# Fitting a minibinder to a strand edge on a DeoR family regulator

An exposed strand edge poses a double chemical problem. Its backbone needs hydrogen-bond partners in precise positions, while the side chains around it, some greasy and some charged, each need suitable company. Here that edge belongs to a DeoR family transcriptional regulator from Bacilli, and its prospective partner is a 64-residue minibinder. All structures and binding effects described here are computed, with none measured.

Target sequence: FQYREISHKEKHTLNIEEKRHIAQLAANIIEEGDTIFLGPGPTVESFAEEINNQRLSVVTNCLPVFNILLKQKSETFKVFLLGGEMRQVTESFVGEVTNTSLEKMHFSKMFFSANGNREDDVMTSTVEEAYTQRLAISRSVEQYLLLDSSKIGKEDFSVFCQLSQLTAVITDKKDEEKVSQLAKWTEIIN

Starting binder: MIFGGLPSPLFVIFRRGDDVDSLEEAVELFKEYIRKYTDPDDYTFEASEDEDGKIWLRIEFKDQ

Modelled complex:
């Protein structure tokens, strides 16, 4: 095993216990009857696996998240997928079509991921992903960032929000020193 | 068992040359993404290309 040869599939399995911990914490935040938005990414996919509410409405721009939740669909558990320009790597949708749909919606809670942060700045890889995520944040009452401790302090190209604007960051306990650095900006759930 | 469905219509956009090389390829690619979760034959697929080289899929559930 070498770090330079870690495949995209292997990156999806990294920190699996940390992702499960975060996912279980996030699932406890959902209330029956909520209308929520779920962003893309492996941590949000792990969260989707843990959702077991009887009454919930979910909107996502992420095909994998949509497909995970379809297995739970019922008369009271609704799942909706926003279309748009497809990003094959993340199997998610961005761009004007996606954004126009989001502008017409409002959510009680949003759960999303990021590639990292620099101080108060929360970061992702592309401007298009940043814009769509920023829009979903503005349409939500509460915003929960799912960020495992290995991502804390990692920088990326595009800033899409500030930690201080969020309701909380949901993380693990694997690196408590890094987690404490987030606590000066926002509420921590771990 | 009650199933939720894709929004109707659902718009999916691919870029010619980056993602796919034809309208047929775009339709088949998206059918493969959804096949493991639903039956693509339950949907109609209309494909067109705009002047910027974006391929638009309009997907509608047949029971609507």
């Amino acid at each position: 095993f070498q770090y330079r040869e870690i495949s995209h599939k292997e990156k999806h399995t990294l920190n699996i216990e940390e992702k499960r911990h975060i996912a279980q914490l996030a699932a406890n935040i959902i209330e029956e009857g909520d209308t929520i938005f779920l962003g893309p990414g492996p941590t949000v996919e792990s969260f989707a696996e843990e959702i077991n509410n009887q009454r919930l409405s979910v909107v996502t721009n992420c095909l994998p998240v949509f497909n995970i939740l379809l297995k739970q669909k019922s008369e009271t558990f609704k799942v909706f997928l926003l279309g748009g320009e497809m990003r094959q790597v993340t199997e998610s949708f961005v761009g004007e079509v996606t954004n126009t749909s989001l502008e017409k919606m409002h959510f009680s809670k949003m759960f999303f991921s990021a590639n990292g942060n620099r101080e108060d700045d929360v970061m992702t890889s592309t401007v298009e992903e940043a814009y769509t995520q920023r829009l979903a944040i503005s349409r939500s009452v509460e915003q929960y960032l799912l960020l495992d401790s290995s991502k804390i302090g990692k920088e990326d190209f595009s800033v899409f929000c500030q930690l201080s604007q969020l309701t909380a960051v949901i993380t693990d306990k694997k690196d408590e020193e890094k987690v404490s650095q987030l606590a000066k900006w926002t509420e921590i759930i771990n | 068992m009650i199933f939720g469905g894709l929004p109707s219509p659902l718009f999916v956009i691919f870029r010619r040359g980056d993602d796919v090389d034809s309208l047929e390829e775009a339709v088949e690619l998206f059918k493969e993404y959804i096949r493991k979760y639903t039956d693509p034959d339950d949907y109609t697929f209309e494909a067109s290309e705009d002047e910027d080289g974006k391929i638009w899929l309009r997907i509608e559930f047949k029971d609507q």

In the starting model, the binder's first strand pairs with the target's backbone at G84 and M86. The binder's helix lies against target N67, M86 and E91, and its third strand reaches target V97. A script picks the mutations, applying each set to the running best.

## The helix and the paired strand

What happens with P7→L in the binder's opening loop and F30→E in its helix? Predicted affinity decreases sharply. F30 had rested against target M86, and the new design has no reliable placement. Putting a carboxylate beside methionine is plausibly costly, though losing the loop's rigid proline may also matter.

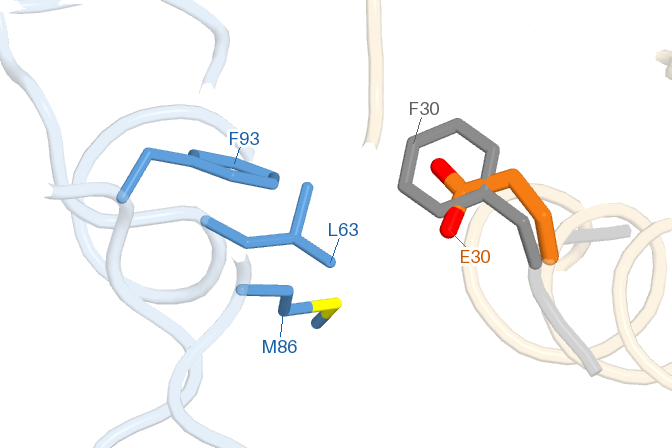
F30→E, overlaid on the earlier pose near target L63, M86 and F93, with the old side chain gray, the new one orange and target residues blue. In every panel, a dashed line is a polar contact in that particular model; the discussion ignores those that don't recur across predictions.

How do F11→L and I13→L fare in the first strand? The design underperforms in silico, and its docking becomes uncertain. Both original residues hydrogen-bond to the target's backbone, and I13 also nestles against target G84, E85 and V97. Leucine keeps the hydrophobicity but branches farther from the backbone than isoleucine, which may suit this strand less well.

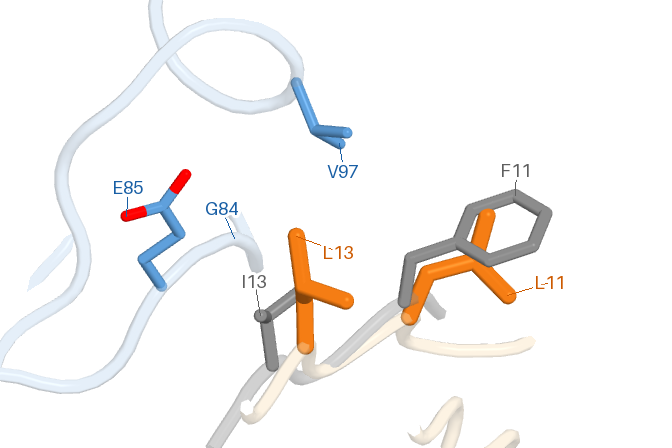
I13→L and F11→L beside target G84, E85 and V97.

What about L10→F alone, in the same strand? Predicted affinity increases, making this the running best. Leucine only grazed target L81, L82 and G83, whereas phenylalanine settles against them and reaches target F93. The broad ring appears to fill space that leucine left open. Farther along, binder R15 now lies snugly against target E85.

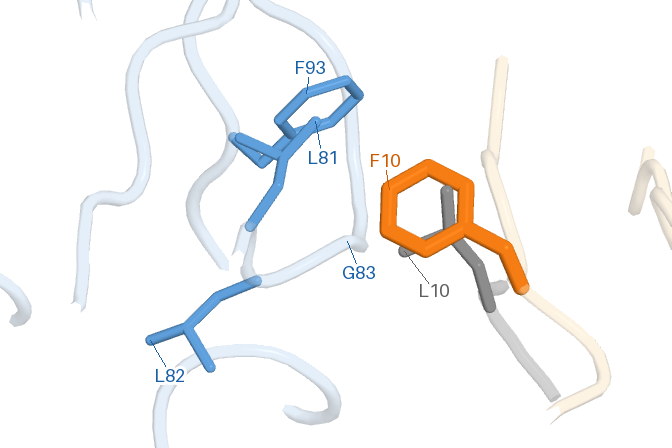
L10→F with target L81, L82, G83 and F93.

Does I34→V in the helix make a difference? The calculation strongly disfavors it. Isoleucine merely brushed target L63, and valine has no lasting contact. However, binder F30 also loses target M86 and F93, and R15 loses its packing against target E85. The missing methyl group may help position the helix.

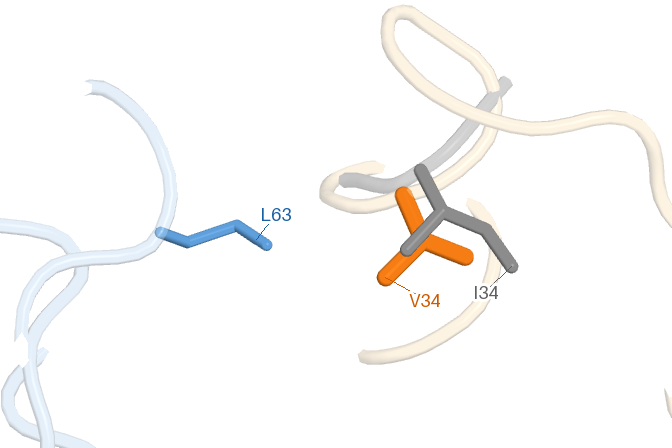
I34→V near target L63.

## The opening loop and the sheet

What do M1→Q and I2→L do at the binder's N-terminus? This design underperforms the running best in silico. Neither position holds the target consistently, before or after, so the effect seems indirect. Binder L6 gains contact with target F66, but F30 leaves target M86 and F93. Binder D19 gives up its hydrogen bond to target Q88 and sits near the similarly charged target E85.

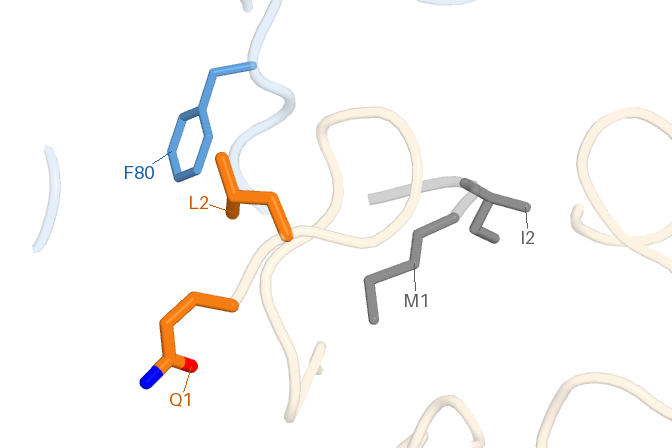
I2→L and M1→Q near target F80, with the old binder overlaid on the new pose.

And W56→Q, in the third strand? Predicted affinity decreases steeply. Tryptophan had covered target V97, and with glutamine the model finds no convincing complex. A smaller, polar side chain probably cannot shelter valine as the indole does, and it may also give the binder's own fold less support.

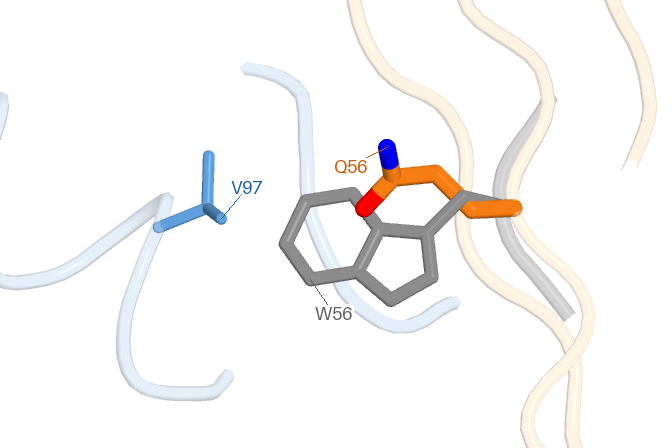
W56→Q beside target V97.

How does the binder respond to F3→Y in the loop and F10→Y in the first strand? It underperforms badly in silico, with no dependable pose. F3 only skimmed the target around F66 and L81, while F10 sat against target L81, L82, G83 and F93. A hydroxyl could be hard to bury in that largely nonpolar spot, but either tyrosine might be responsible.

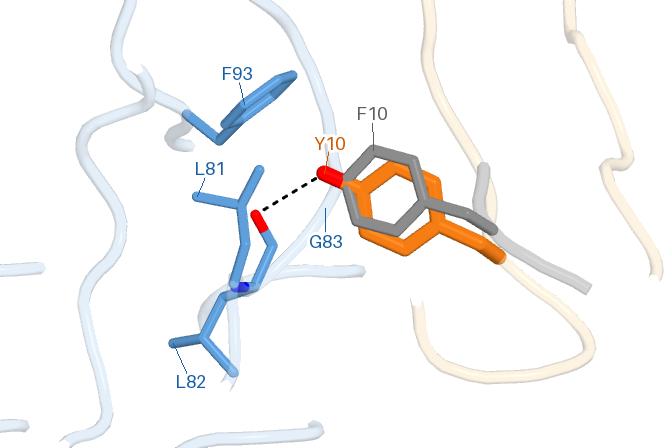
F10→Y among target L81, L82, G83 and F93.

What follows from L6→E in the loop and F11→A in the first strand? The pair is heavily disfavored by the calculation. Glutamate drops leucine's contact with target F80, and binder R15 no longer packs against target E85. Alanine preserves the backbone hydrogen bond to target G84. Lost hydrophobic contact and alanine's weaker preference for strands are both possible causes.

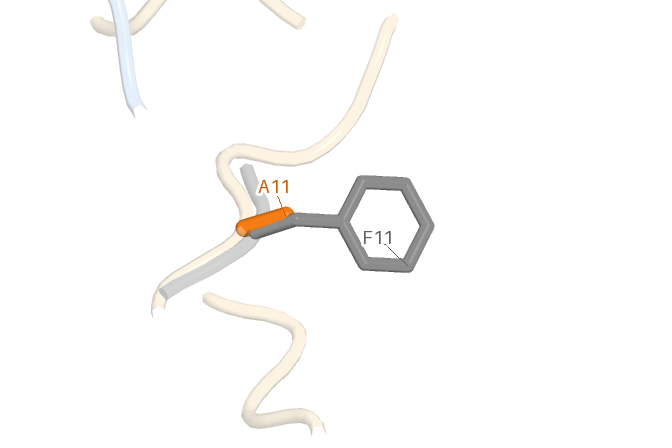
F11→A, with no target residue near enough to be drawn.

Where do L6→W in the loop and I13→N in the first strand lead? They bring a large decrease in predicted affinity. L6 had leaned on target F80, and I13 on target G84 and E85, but the binder's position is now unresolved. Asparagine is polar and a poor strand former, so it may undermine the pairing. The bulky tryptophan could contribute too.

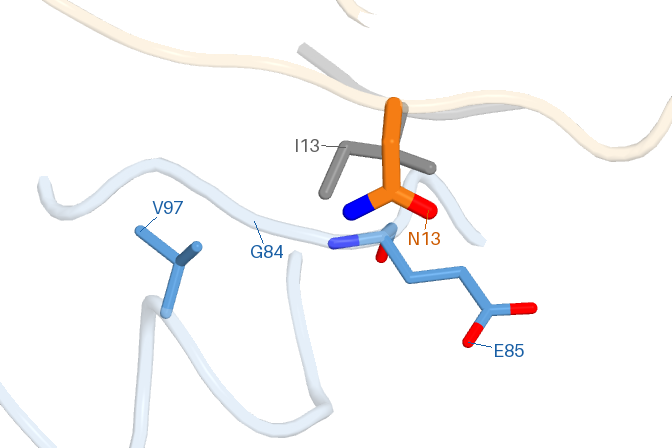
I13→N next to target G84, E85 and V97.

What of M1→I at the N-terminus, combined with I13→K? The design falls far behind the running best in silico and cannot be placed reliably. M1 had no persistent target partner, whereas I13 paired with target G84 and M86. That casts suspicion on the flexible, charged lysine, despite the nearby target E85, although its effect is not isolated.

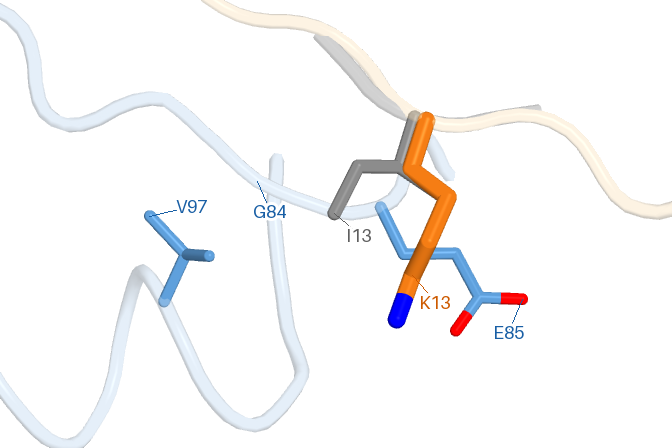
I13→K next to target G84, E85 and V97.

How does F10→I fare on its own? The calculation disfavors it by a wide margin. Isoleucine keeps none of the ring's steady contacts with target L81, L82, G83 and F93. Binder F30 gains target L63 while Y37 loses it, and R15 loses packing against target E85. Since leucine also does worse than phenylalanine here, reach and shape seem to matter beyond hydrophobicity.

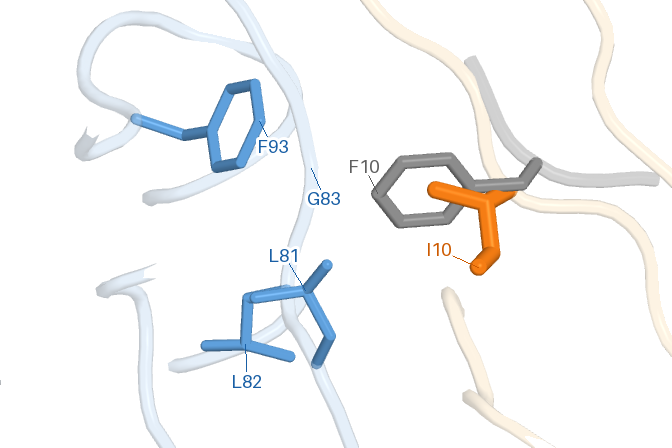
F10→I with target L81, L82, G83 and F93.

## The strand edge and its flanks

What comes of F11→E and R15→H, both in the first strand? The design outperforms in silico and becomes the running best, with F10 retained. Glutamate keeps the backbone bond to target G84, while histidine replaces arginine's salt bridge and packing at target E85 with a hydrogen bond. Elsewhere, binder G5 gains a backbone hydrogen bond to target N67, P7 meets target F66, and Y37 meets target P64. The benefit may lie in this wider adjustment, and neither mutation can claim it alone.

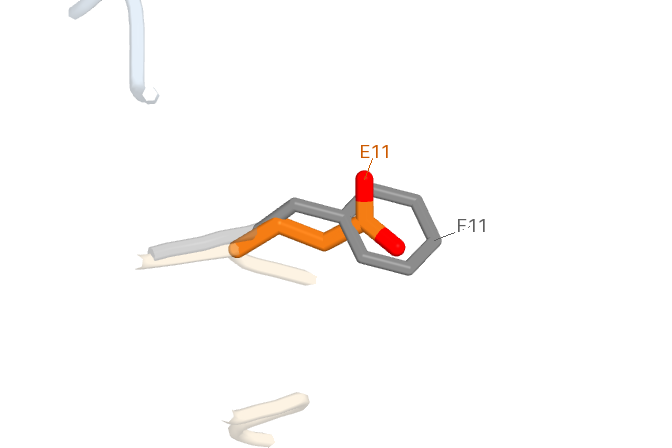
F11→E, with no target residue close enough to appear.

What is the effect of I13→W in the strand with Y37→D in the helix? Predicted affinity decreases greatly, and no trustworthy pose emerges. I13 had fitted against target G84 and E85, and Y37 against target L63, P64 and N67. Tryptophan may crowd the paired strands, while aspartate offers a short, charged group to a partly greasy surface.

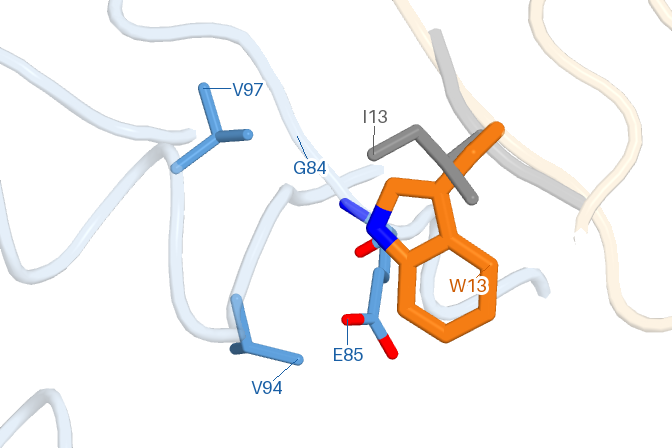
I13→W, overlaid on the earlier pose near target G84, E85, V94 and V97.

How about F3→A in the loop with E11→T in the strand? The calculation favors this design, and both mutations join F10 and H15 in the running best. Alanine gives up a glancing contact with target L70, and threonine maintains the backbone bond to target G84. Binder I13 regains target V97, while Y37 loses target P64. Threonine's preference for strands may help, though the two mutations are not tested separately.

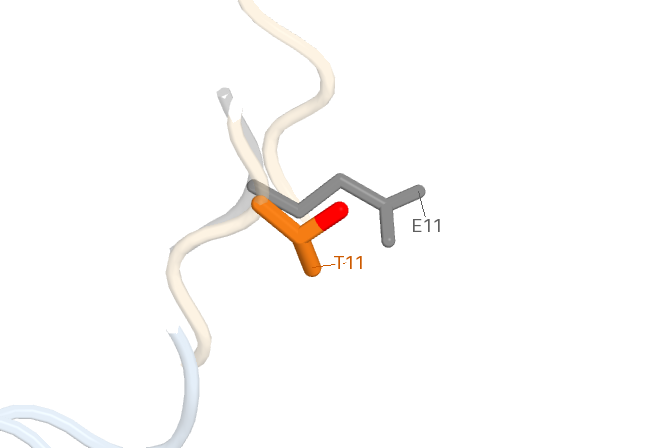
E11→T, with no target residue within drawing distance.

## The helix face

What do L29→R and Y37→F do to the helix? The design underperforms in silico. Arginine hydrogen-bonds to target Q88, which leucine hardly reached. Phenylalanine keeps tyrosine's contacts with target L63 and N67 and adds F66 and L70. Despite these and other gains, binder G5 loses target N67, P7 shifts from target F66 to F80, and V12 loses target M86. The contacts alone do not explain the net loss.

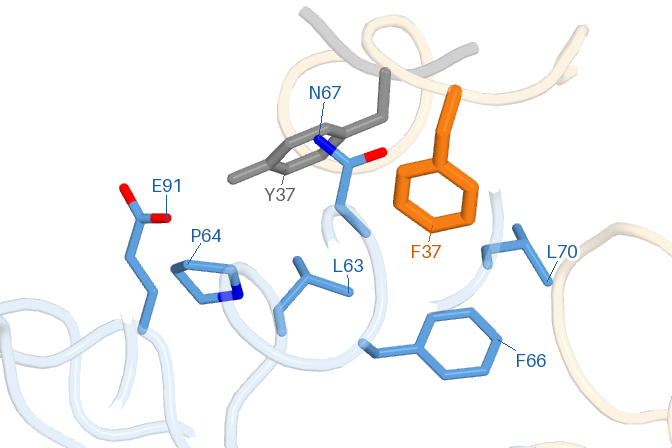
Y37→F among target L63, P64, F66, N67, L70 and E91.

What results from P7→I in the loop and Y33→T in the helix? The calculation strongly disfavors the pair. Proline had rested on target F66 and L81, but isoleucine only brushes L81 and L82. Threonine still meets target M86 and E91, yet lacks tyrosine's packing and hydrogen bond at Q88. Binder G5 and D19 also lose hydrogen bonds, and V12 loses target M86. New contacts from binder L6 and Y37 apparently cannot offset a looser loop and a shorter helix side chain.

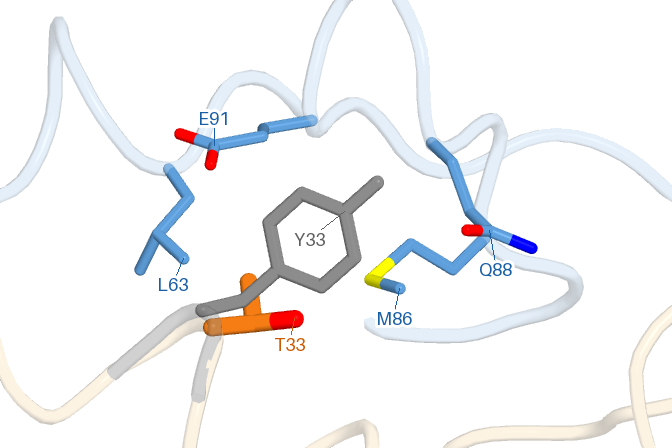
Y33→T near target L63, M86, Q88 and E91.

## The whole interface

The best design overall carries F3→A, L10→F, F11→T and R15→H. It far outperforms the start in silico, and its interface is modelled with confidence.

Final binder: MIAGGLPSPFTVIFHRGDDVDSLEEAVELFKEYIRKYTDPDDYTFEASEDEDGKIWLRIEFKDQ

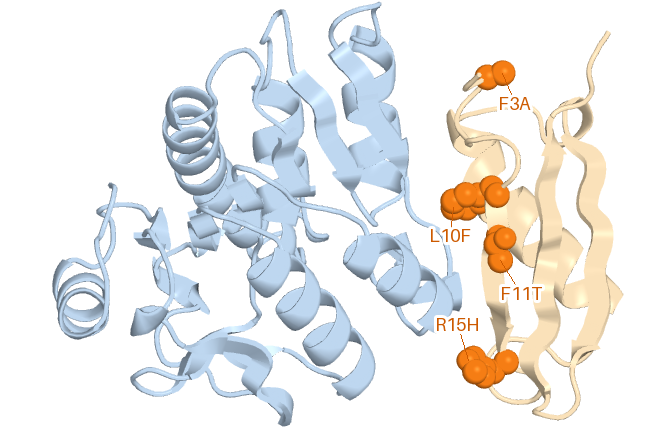
The final complex, with the target pale blue, the binder pale orange and side chains that differ from the start as orange spheres.

The predictions favor a binder that pairs with target G84 and M86 through the backbone of positions 11 and 13, then surrounds that pairing with well-fitted hydrophobic side chains. Single mutations give the clearest preferences: phenylalanine at binder position 10 against target L81 to G83 and F93, tryptophan at 56 over target V97, and isoleucine rather than valine at 34.

Paired mutations more tentatively support keeping binder I13 at the strand edge, P7 in the loop, and the aromatic F30, Y33 and Y37 along the helix. Polar residues can serve at position 11, where the backbone supplies the bond, and at 15, facing target E85.

The calculations argue against shrinking those aromatic residues, putting charge into the hydrophobic contacts, or replacing I13, since every design that changes it loses predicted affinity. They favor new contacts when the loop, strand and helix all stay seated on the target.